Student: The target is a CdiI immunity protein domain-containing protein from Chlamydiota.

Target sequence: MLDNQEDNFSIFIASVPDREKCVCEIFFNRFQWAEISQEEEEIIIQFYSHPSQDYWEFSLDEALATLLKAKERFLSE

Starting nanobody, numbered sequentially along the chain: QVQLQESGGGLVQAGGSLRLSCTTSGRTSDIFVLSWFRQAPGEEREFVGAINGITGRLYYADSVKGRFTISRDNAKNTFYLQMNSLKTEDTAVYYCAAMTSSGSNLYPDDYDYWGQGTQVTVSS

The predicted pose of the binder on its target:
């Protein structure tokens, strides 16, 4: 059988206890890659280290599409 | 396989408090996110809050933030929803749900496992 694990990004828009505004958290295969937030005027993104590897590895086009989608969802909140 | 069982629902007056429990069993290490949803009659299931099973990060719907608190006791494989300052609009069947797959948005369709539901009724 072929490997049935999908390489997938997840985008969570939600309120968290320590922020006034919603955050957008971005995961790749359940590990957090990034977080978009805006507690002042500037929207910022924090990129997280991979928890067990020296680098993240995923499709360039999927990563770019994910960041764009995440930004769009974040702005619509 | 993950199994979920809710408990703690009941009748309570507005302004009161109630604590729901969700006991998890089976392959609980596969859980990415544990969430509470609720469904009032004639409505769609509504996100209430969640805990990321990997990071412990807590998430809440705006309508419950500040009133509801999520916690977990890993030793008991139990996930809690503490509901304070209850309002009549909190009346619903509350569901515990588990997400084990990636590619998700905290929507009901992204959850692989669901409990049976527990009724919470808030009287005025």
């Amino acid at each position: 059988m072929l490997d049935n694990q999908e390489d997938n990004f997840s985008i969570f828009i939600a309120s968290v206890p320590d922020r006034e505004k919603c955050v957008c958290e971005i995961f790749f295969n359940r590990f957090q890659w990034a977080e978009i937030s805006q507690e002042e005027e500037e929207i910022i993104i924090q990129f997280y280290s991979h928890p067990s590897q020296d680098y993240w590895e995923f499709s360039l086009d999927e990563a770019l599409a994910t960041l764009l989608k995440a930004k769009e969802r974040f702005l619509s909140e | 396989q993950v199994q979920l069982q809710e408990s703690g629902g009941g009748l309570v007056q507005a302004g009161g408090s109630l604590r729901l429990s969700c006991t998890t069993s089976g392959r609980t290490s596969d859980i990415f996110v544990l969430s509470w949803f609720r469904q009032a009659p004639g409505e769609e299931r509504e996100f209430v809050g969640a805990i990321n099973g990997i990071t412990g990060r807590l998430y809440y719907a705006d309508s419950v933030k500040g009133r509801f608190t999520i916690s977990r006791d890993n030793a008991k494989n139990t996930f809690y929803l503490q509901m304070n300052s209850l309002k009549t609009e909190d009346t619903a069947v509350y569901y515990c749900a588990a997400m084990t797959s990636s590619g998700s948005n905290l929507y009901p369709d992204d959850y692989d496992y669901w409990g049976q539901g527990t009724q919470v009724t808030v009287s005025s």

Tutor: All structures and binding outcomes here are predictions, with no experiments behind them.

Student: In the binder's CDR3, S104 makes backbone hydrogen bonds with target S10 and I11, and N105 hydrogen-bonds to target R73. Does S104T/N105S help or hurt?

Tutor: It hurts predicted binding badly, leaving no reliable docking position. Threonine's branched side chain might disturb the backbone pairing, but this variant cannot separate the two mutations.

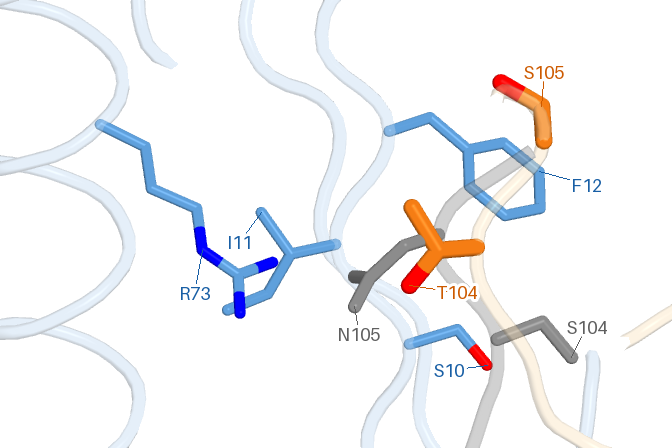
S104T/N105S on the parent's pose near target S10, I11 and R73, with old side chains gray, new ones orange and target residues blue. Here and below, any dashes link polar atoms that lie close in one sampled model; the text follows the consensus of the predictions, so the two can differ.

Student: Binder V33 in CDR1 touches target F12. Binder Y59 in CDR2 lies against target F12, A14, V16 and E25, hydrogen-bonding to the last. Would V33I/Y59F make binding worse or better?

Tutor: Far worse, by prediction, and the placement becomes uncertain. Phenylalanine keeps the ring but lacks the hydroxyl that bonds to target E25, a plausible cause.

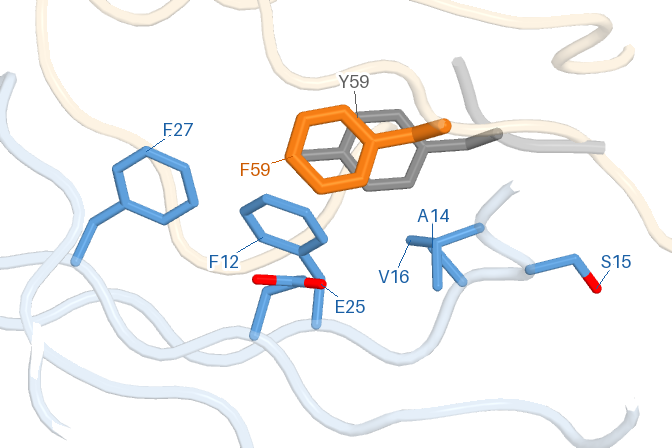
Y59F beside target F12, A14, V16 and E25.

Student: Binder R57 in CDR2 rests on target V16 and forms salt bridges with target D18, E25 and E35. What affinity change is expected for V33W/R57I, which also replaces the valine against target F12?

Tutor: A large decrease is expected, with no convincing complex. Isoleucine cannot balance the acidic cluster, and tryptophan may crowd target F12. Either could be responsible.

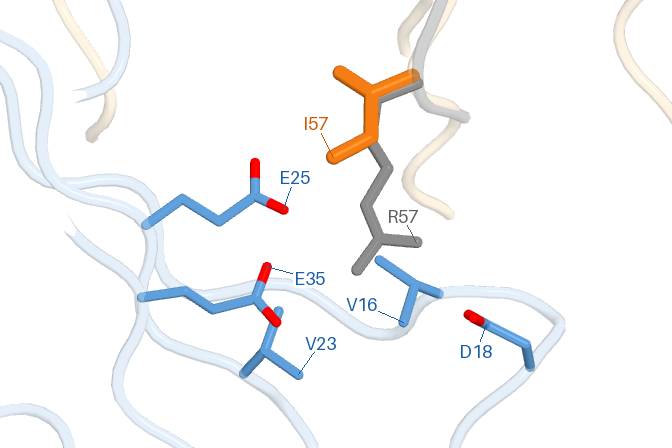
R57I on the parent's pose, near target V16, D18, E25 and E35.

Student: Binder I54 in CDR2 leans on target R30, and binder G103 in CDR3 has a backbone hydrogen bond to target S10. Where does I54N/G103Y land relative to the parent sequence?

Tutor: Far below it in the predictions, without a dependable pose. Glycine allows tight turns and close approaches, so a bulky tyrosine may not fit this loop.

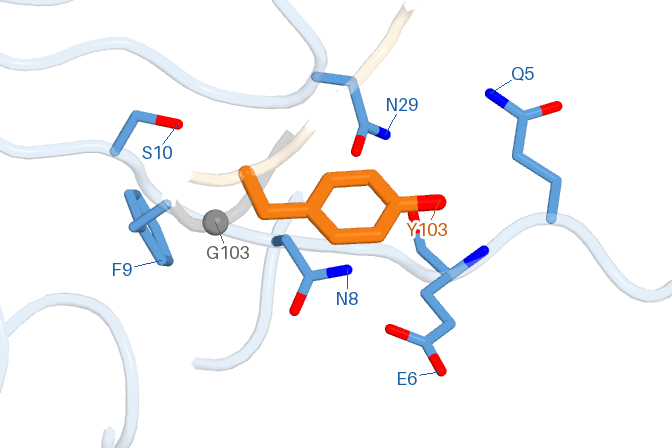
G103Y on the parent's pose, near target N8, F9, S10 and N29.

Student: Does S104N/N105L help or hurt? It again replaces the CDR3 pair bonded to target S10, I11 and R73.

Tutor: It hurts predicted binding, and the new contacts cannot be trusted. Leucine's side chain cannot hydrogen-bond to target R73, while asparagine may unsettle the backbone pairing at binder position 104.

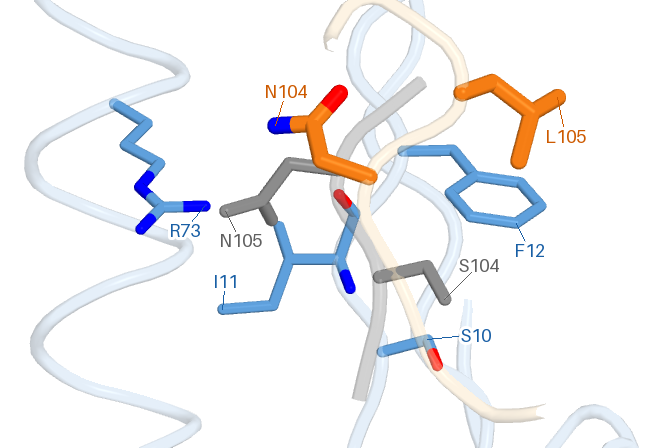
S104N/N105L on the parent's pose, near target S10, I11, F12 and R73.

Student: Binder I54 rests against target R30, which binder T100 in CDR3 only grazes. Hypothetically, would I54N/T100D make binding worse or better?

Tutor: Better, by prediction, so both mutations enter the parent sequence. Neither new residue holds a steady target contact, but binder S101, S102 and G103 gain backbone hydrogen bonds to target N8. Binder Y60 loses its contact with target P17, and binder S104 its bond to target S10. CDR3 may settle more favorably, though neither mutation can take sole credit.

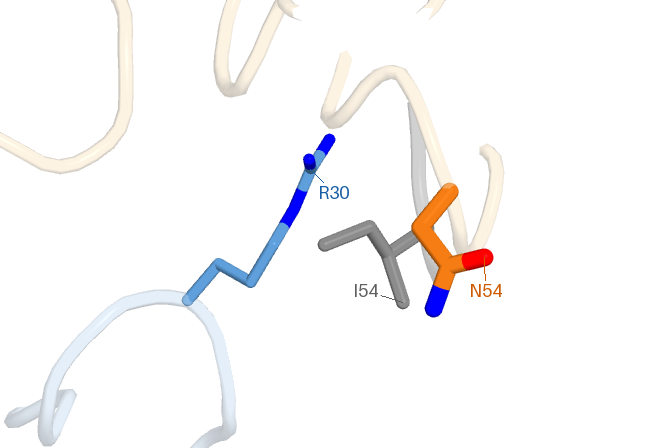
I54N beside target R30.

Student: Binder S29 in CDR1 brushes target R30, while binder R57 pairs with the target's acidic cluster. What is the expected affinity change for S29K/R57N?

Tutor: A steep predicted decrease, with no clear binding mode. Neutral asparagine gives up the salt bridges, and the new lysine might repel target R30.

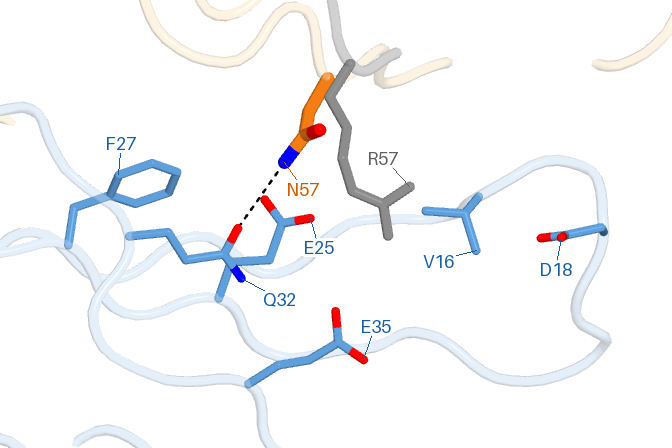
R57N beside target V16, D18, E25 and E35.

Student: In CDR2, binder L58 touches target P17, and binder Y59 now contacts target A14, V16 and E25. Where does L58V/Y59A land against the parent sequence?

Tutor: Far below it, in a shifted predicted pose. Binder V58 pairs backbones with target S15, and binder A59 touches target F12 and A14. Binder A50 and N52 reach target F12, and binder N54 bonds to the backbone of target R30. However, binder F32 leaves target F12, and binder R57 loses target V16 and D18. The new contacts apparently cannot offset these losses and the missing tyrosine.

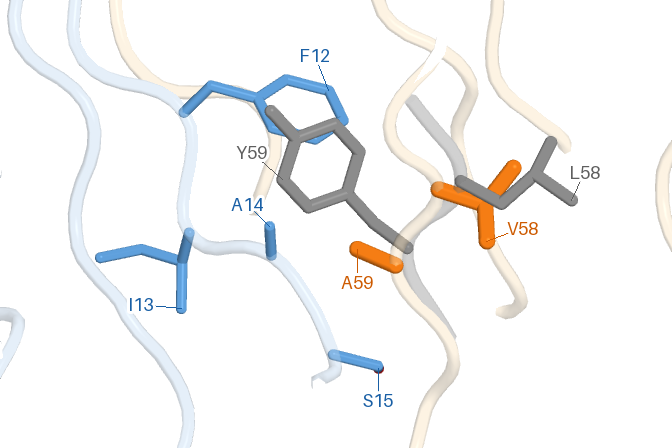
L58V/Y59A near target F12, A14 and S15, with the parent laid onto the new pose.

Student: Binder V33 still sits against target F12, while binder N105 now only skims target I11, F12 and R73. Does V33I/N105S help or hurt?

Tutor: It helps predicted binding and becomes the parent sequence. Both positions keep the same neighbors, so the contacts do not explain the gain, though isoleucine might fill the space beside target F12 better. This points toward S104T and Y59F as the earlier liabilities, with the caveat that the parent has since changed.

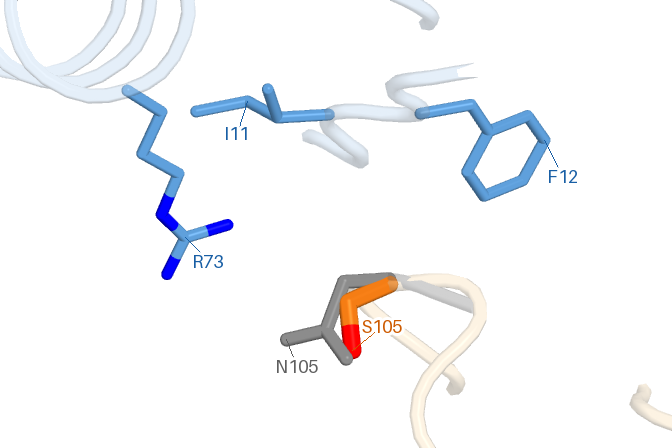
N105S beside target I11, F12 and R73.

Student: Binder D30 in CDR1 has a backbone hydrogen bond to target R30, and binder R57 retains its salt bridges. Would D30I/R57Q make binding worse or better?

Tutor: Much worse in the predictions, with no trustworthy placement. Glutamine is long and polar but uncharged, suggesting that hydrogen bonding alone may not satisfy the target's acidic cluster. The isoleucine could also disturb CDR1.

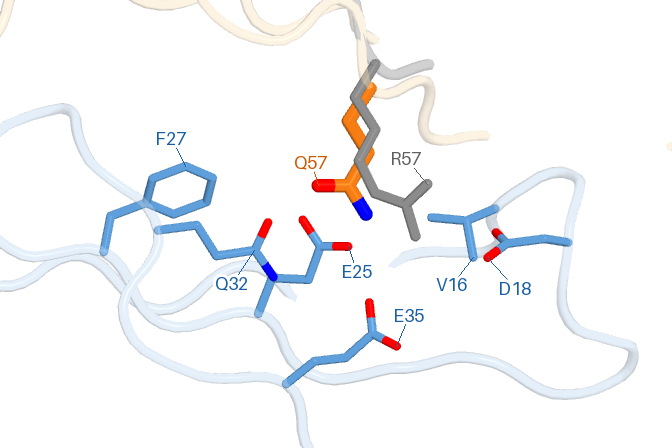
R57Q on the parent's pose, near target D18, E25 and E35.

Student: Binder Y59 hydrogen-bonds to target E25, and the backbone of binder G103 to target N8 and S10. What affinity change is expected for Y59R/G103D?

Tutor: A large computed decrease, and the docking is unresolved. Arginine could in principle pair with target E25, but may not reproduce the ring's fit against target A14 and V16. Aspartate may also restrict the loop where glycine leaves it free.

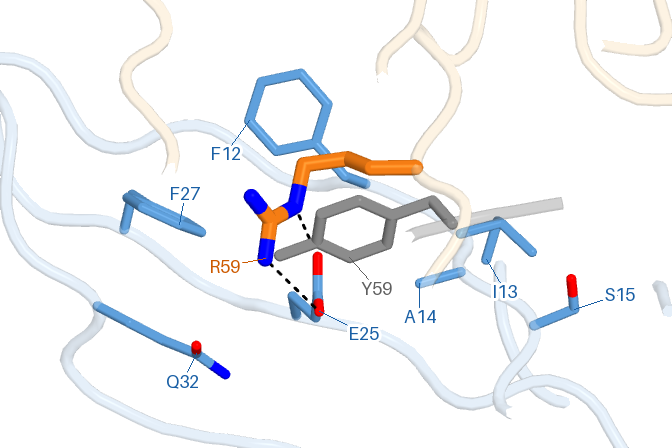
Y59R beside target F12, A14, E25 and F27.

Student: Where does R57D/L58V land relative to the parent sequence? It replaces the arginine facing the target's acids and the leucine on target P17.

Tutor: Far below it, and the modelled pose moves. Binder D57 touches target A14 but sits near the like-charged target E25, probably causing repulsion. Binder V58 pairs backbones with target S15, while binder Y60 loses that pairing. Target F12 gains binder S105 but loses binder F32, and binder Y59 leaves target V16.

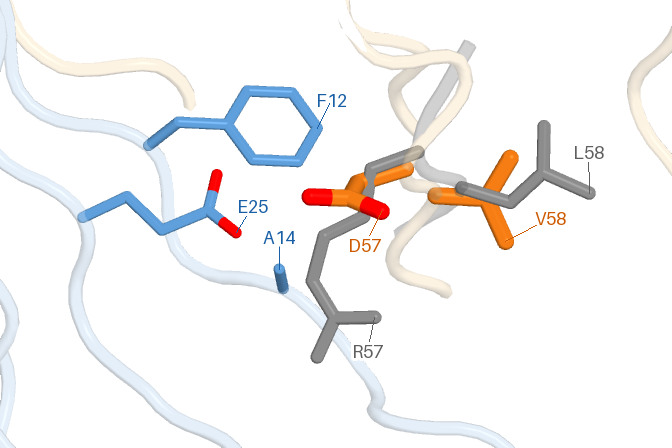
R57D/L58V near target F12, A14 and E25, with the parent laid onto the new pose.

Student: Binder F32 in CDR1 nestles among target F12, F27 and R30, and binder N52 in CDR2 just reaches target F27. Does F32Y/N52D help or hurt?

Tutor: It hurts predicted binding greatly, and no firm pose emerges. A new hydroxyl and a new charge near the target's aromatic patch may be costly to remove from water.

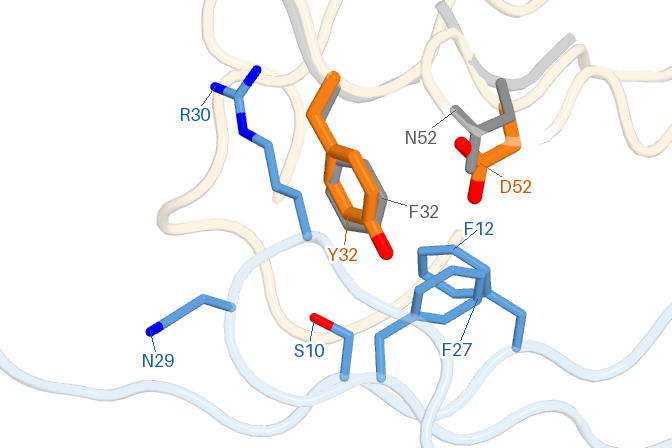
F32Y/N52D on the parent's pose, near target F12, F27 and R30.

Student: With binder N52 at the edge of target F27 and binder L58 on target P17, would N52D/L58I make binding worse or better?

Tutor: Far worse, as modelled, with the orientation left uncertain. Both variants containing N52D fare poorly, which casts suspicion on that charge. Still, it is never tested alone, and isoleucine's different branching may fit target P17 less well.

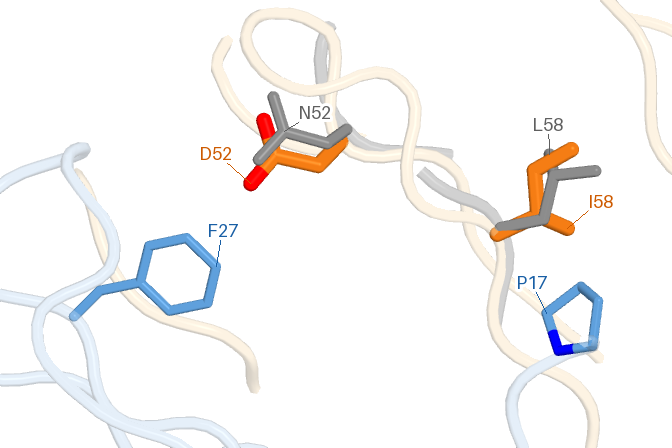
N52D/L58I on the parent's pose, near target P17 and F27.

Student: Binder S102 and S104 both hydrogen-bond to target N8, and the latter pairs backbones with target I11. What is the expected affinity change for S102G/S104N?

Tutor: A sharp predicted decrease, without a credible arrangement of the chains. Glycine may loosen CDR3, and asparagine may be too large to bond as serine does.

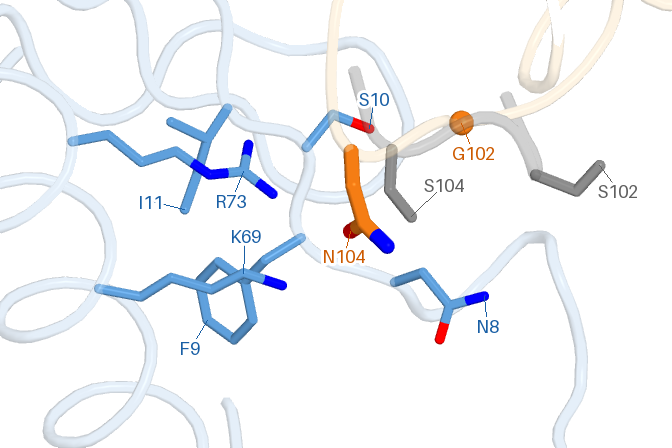
S102G/S104N beside target N8, S10 and I11.

Student: Binder N54 has only a glancing contact with target R30, as does binder S105 with target I11, F12 and R73. Where does N54S/S105M land against the parent sequence?

Tutor: Far below it in predicted binding, with no assured pose. Such faint contacts do not explain the drop, although methionine may need more room than is available.

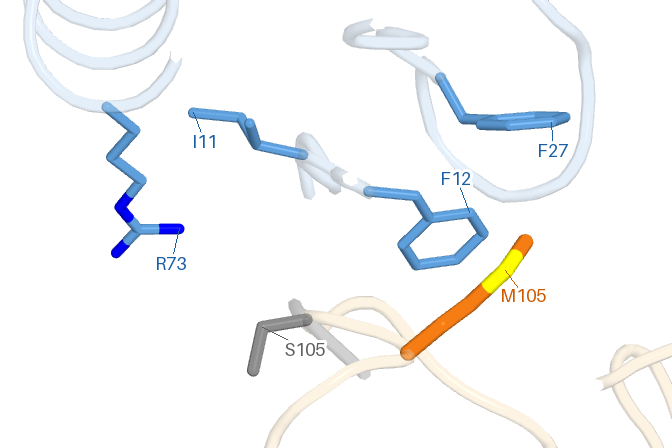
S105M on the parent's pose, near target I11, F12, F27 and R73.

Student: Does R57N/S105K help or hurt? It changes the binder's salt-bridging arginine and the serine lying near target R73.

Tutor: It hurts severely in the predictions, leaving the interface undefined. The target's acidic cluster again loses its charged partner, and lysine may add crowding or repulsion beside target R73.

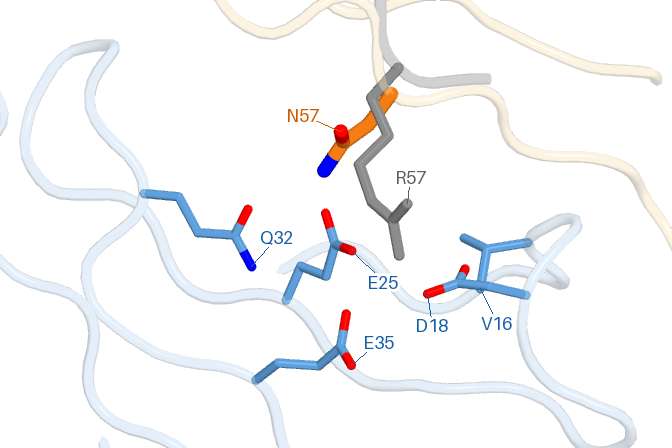
R57N on the parent's pose, near target V16, D18, E25 and E35.

Student: Through their backbones, binder D30 bonds to target R30, and binder G103 to target N8 and S10. Would D30W/G103N make binding worse or better?

Tutor: Much worse, by prediction, and the binder cannot be placed reliably. Backbone bonds depend on loop shape, which either a bulky tryptophan or the loss of glycine could alter.

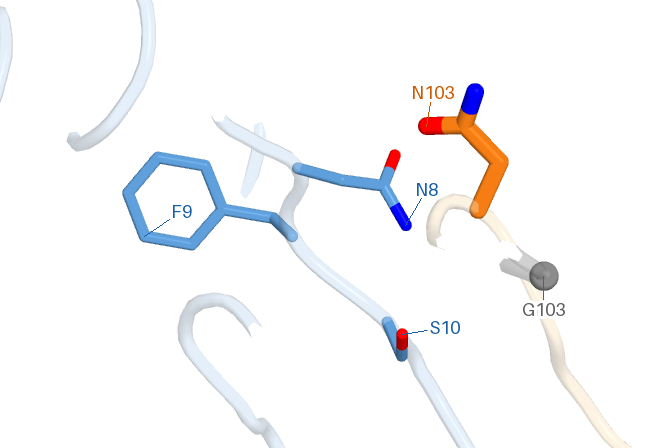
G103N on the parent's pose, near target N8, F9 and S10.

Student: Which design comes out best overall?

Tutor: The one carrying V33I/I54N/T100D/N105S. Its predicted binding is far better than the starting nanobody's, though confidence in its interface is only moderate.

Final sequence: QVQLQESGGGLVQAGGSLRLSCTTSGRTSDIFILSWFRQAPGEEREFVGAINGNTGRLYYADSVKGRFTISRDNAKNTFYLQMNSLKTEDTAVYYCAAMDSSGSSLYPDDYDYWGQGTQVTVSS

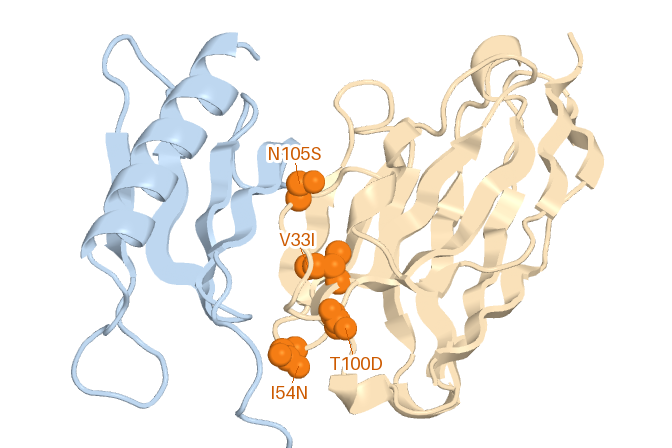
The whole final complex, with the target pale blue, the binder pale orange and the V33I/I54N/T100D/N105S side chains as orange spheres.

Student: What does this target want from a binder?

Tutor: The predictions favor arginine at binder position 57, facing target D18, E25 and E35, and tyrosine at 59, with its ring on target A14 and V16 and its hydroxyl bonded to target E25. They favor hydrophobic side chains around target F12, supplied by binder F32, I33, M99 and L106, and leucine at binder position 58 against target P17.

In CDR3, they favor small residues from binder S101 through S105, especially G103 and S104, probably so the loop can hydrogen-bond closely to target N8, S10 and I11. The backbones of binder S29 and D30 hold target R30. The binder's framework residues Y60, D62 and K65 engage target S15, though no variant tests them.

The predictions argue against removing or reversing the charge at binder position 57, replacing its Y59, enlarging its residues 103 to 105, or adding an acid beside target F27. Since every variant pairs two mutations, each single-position preference is an inference. The favored approach is to keep the charged and aromatic anchors while adjusting the residues around them.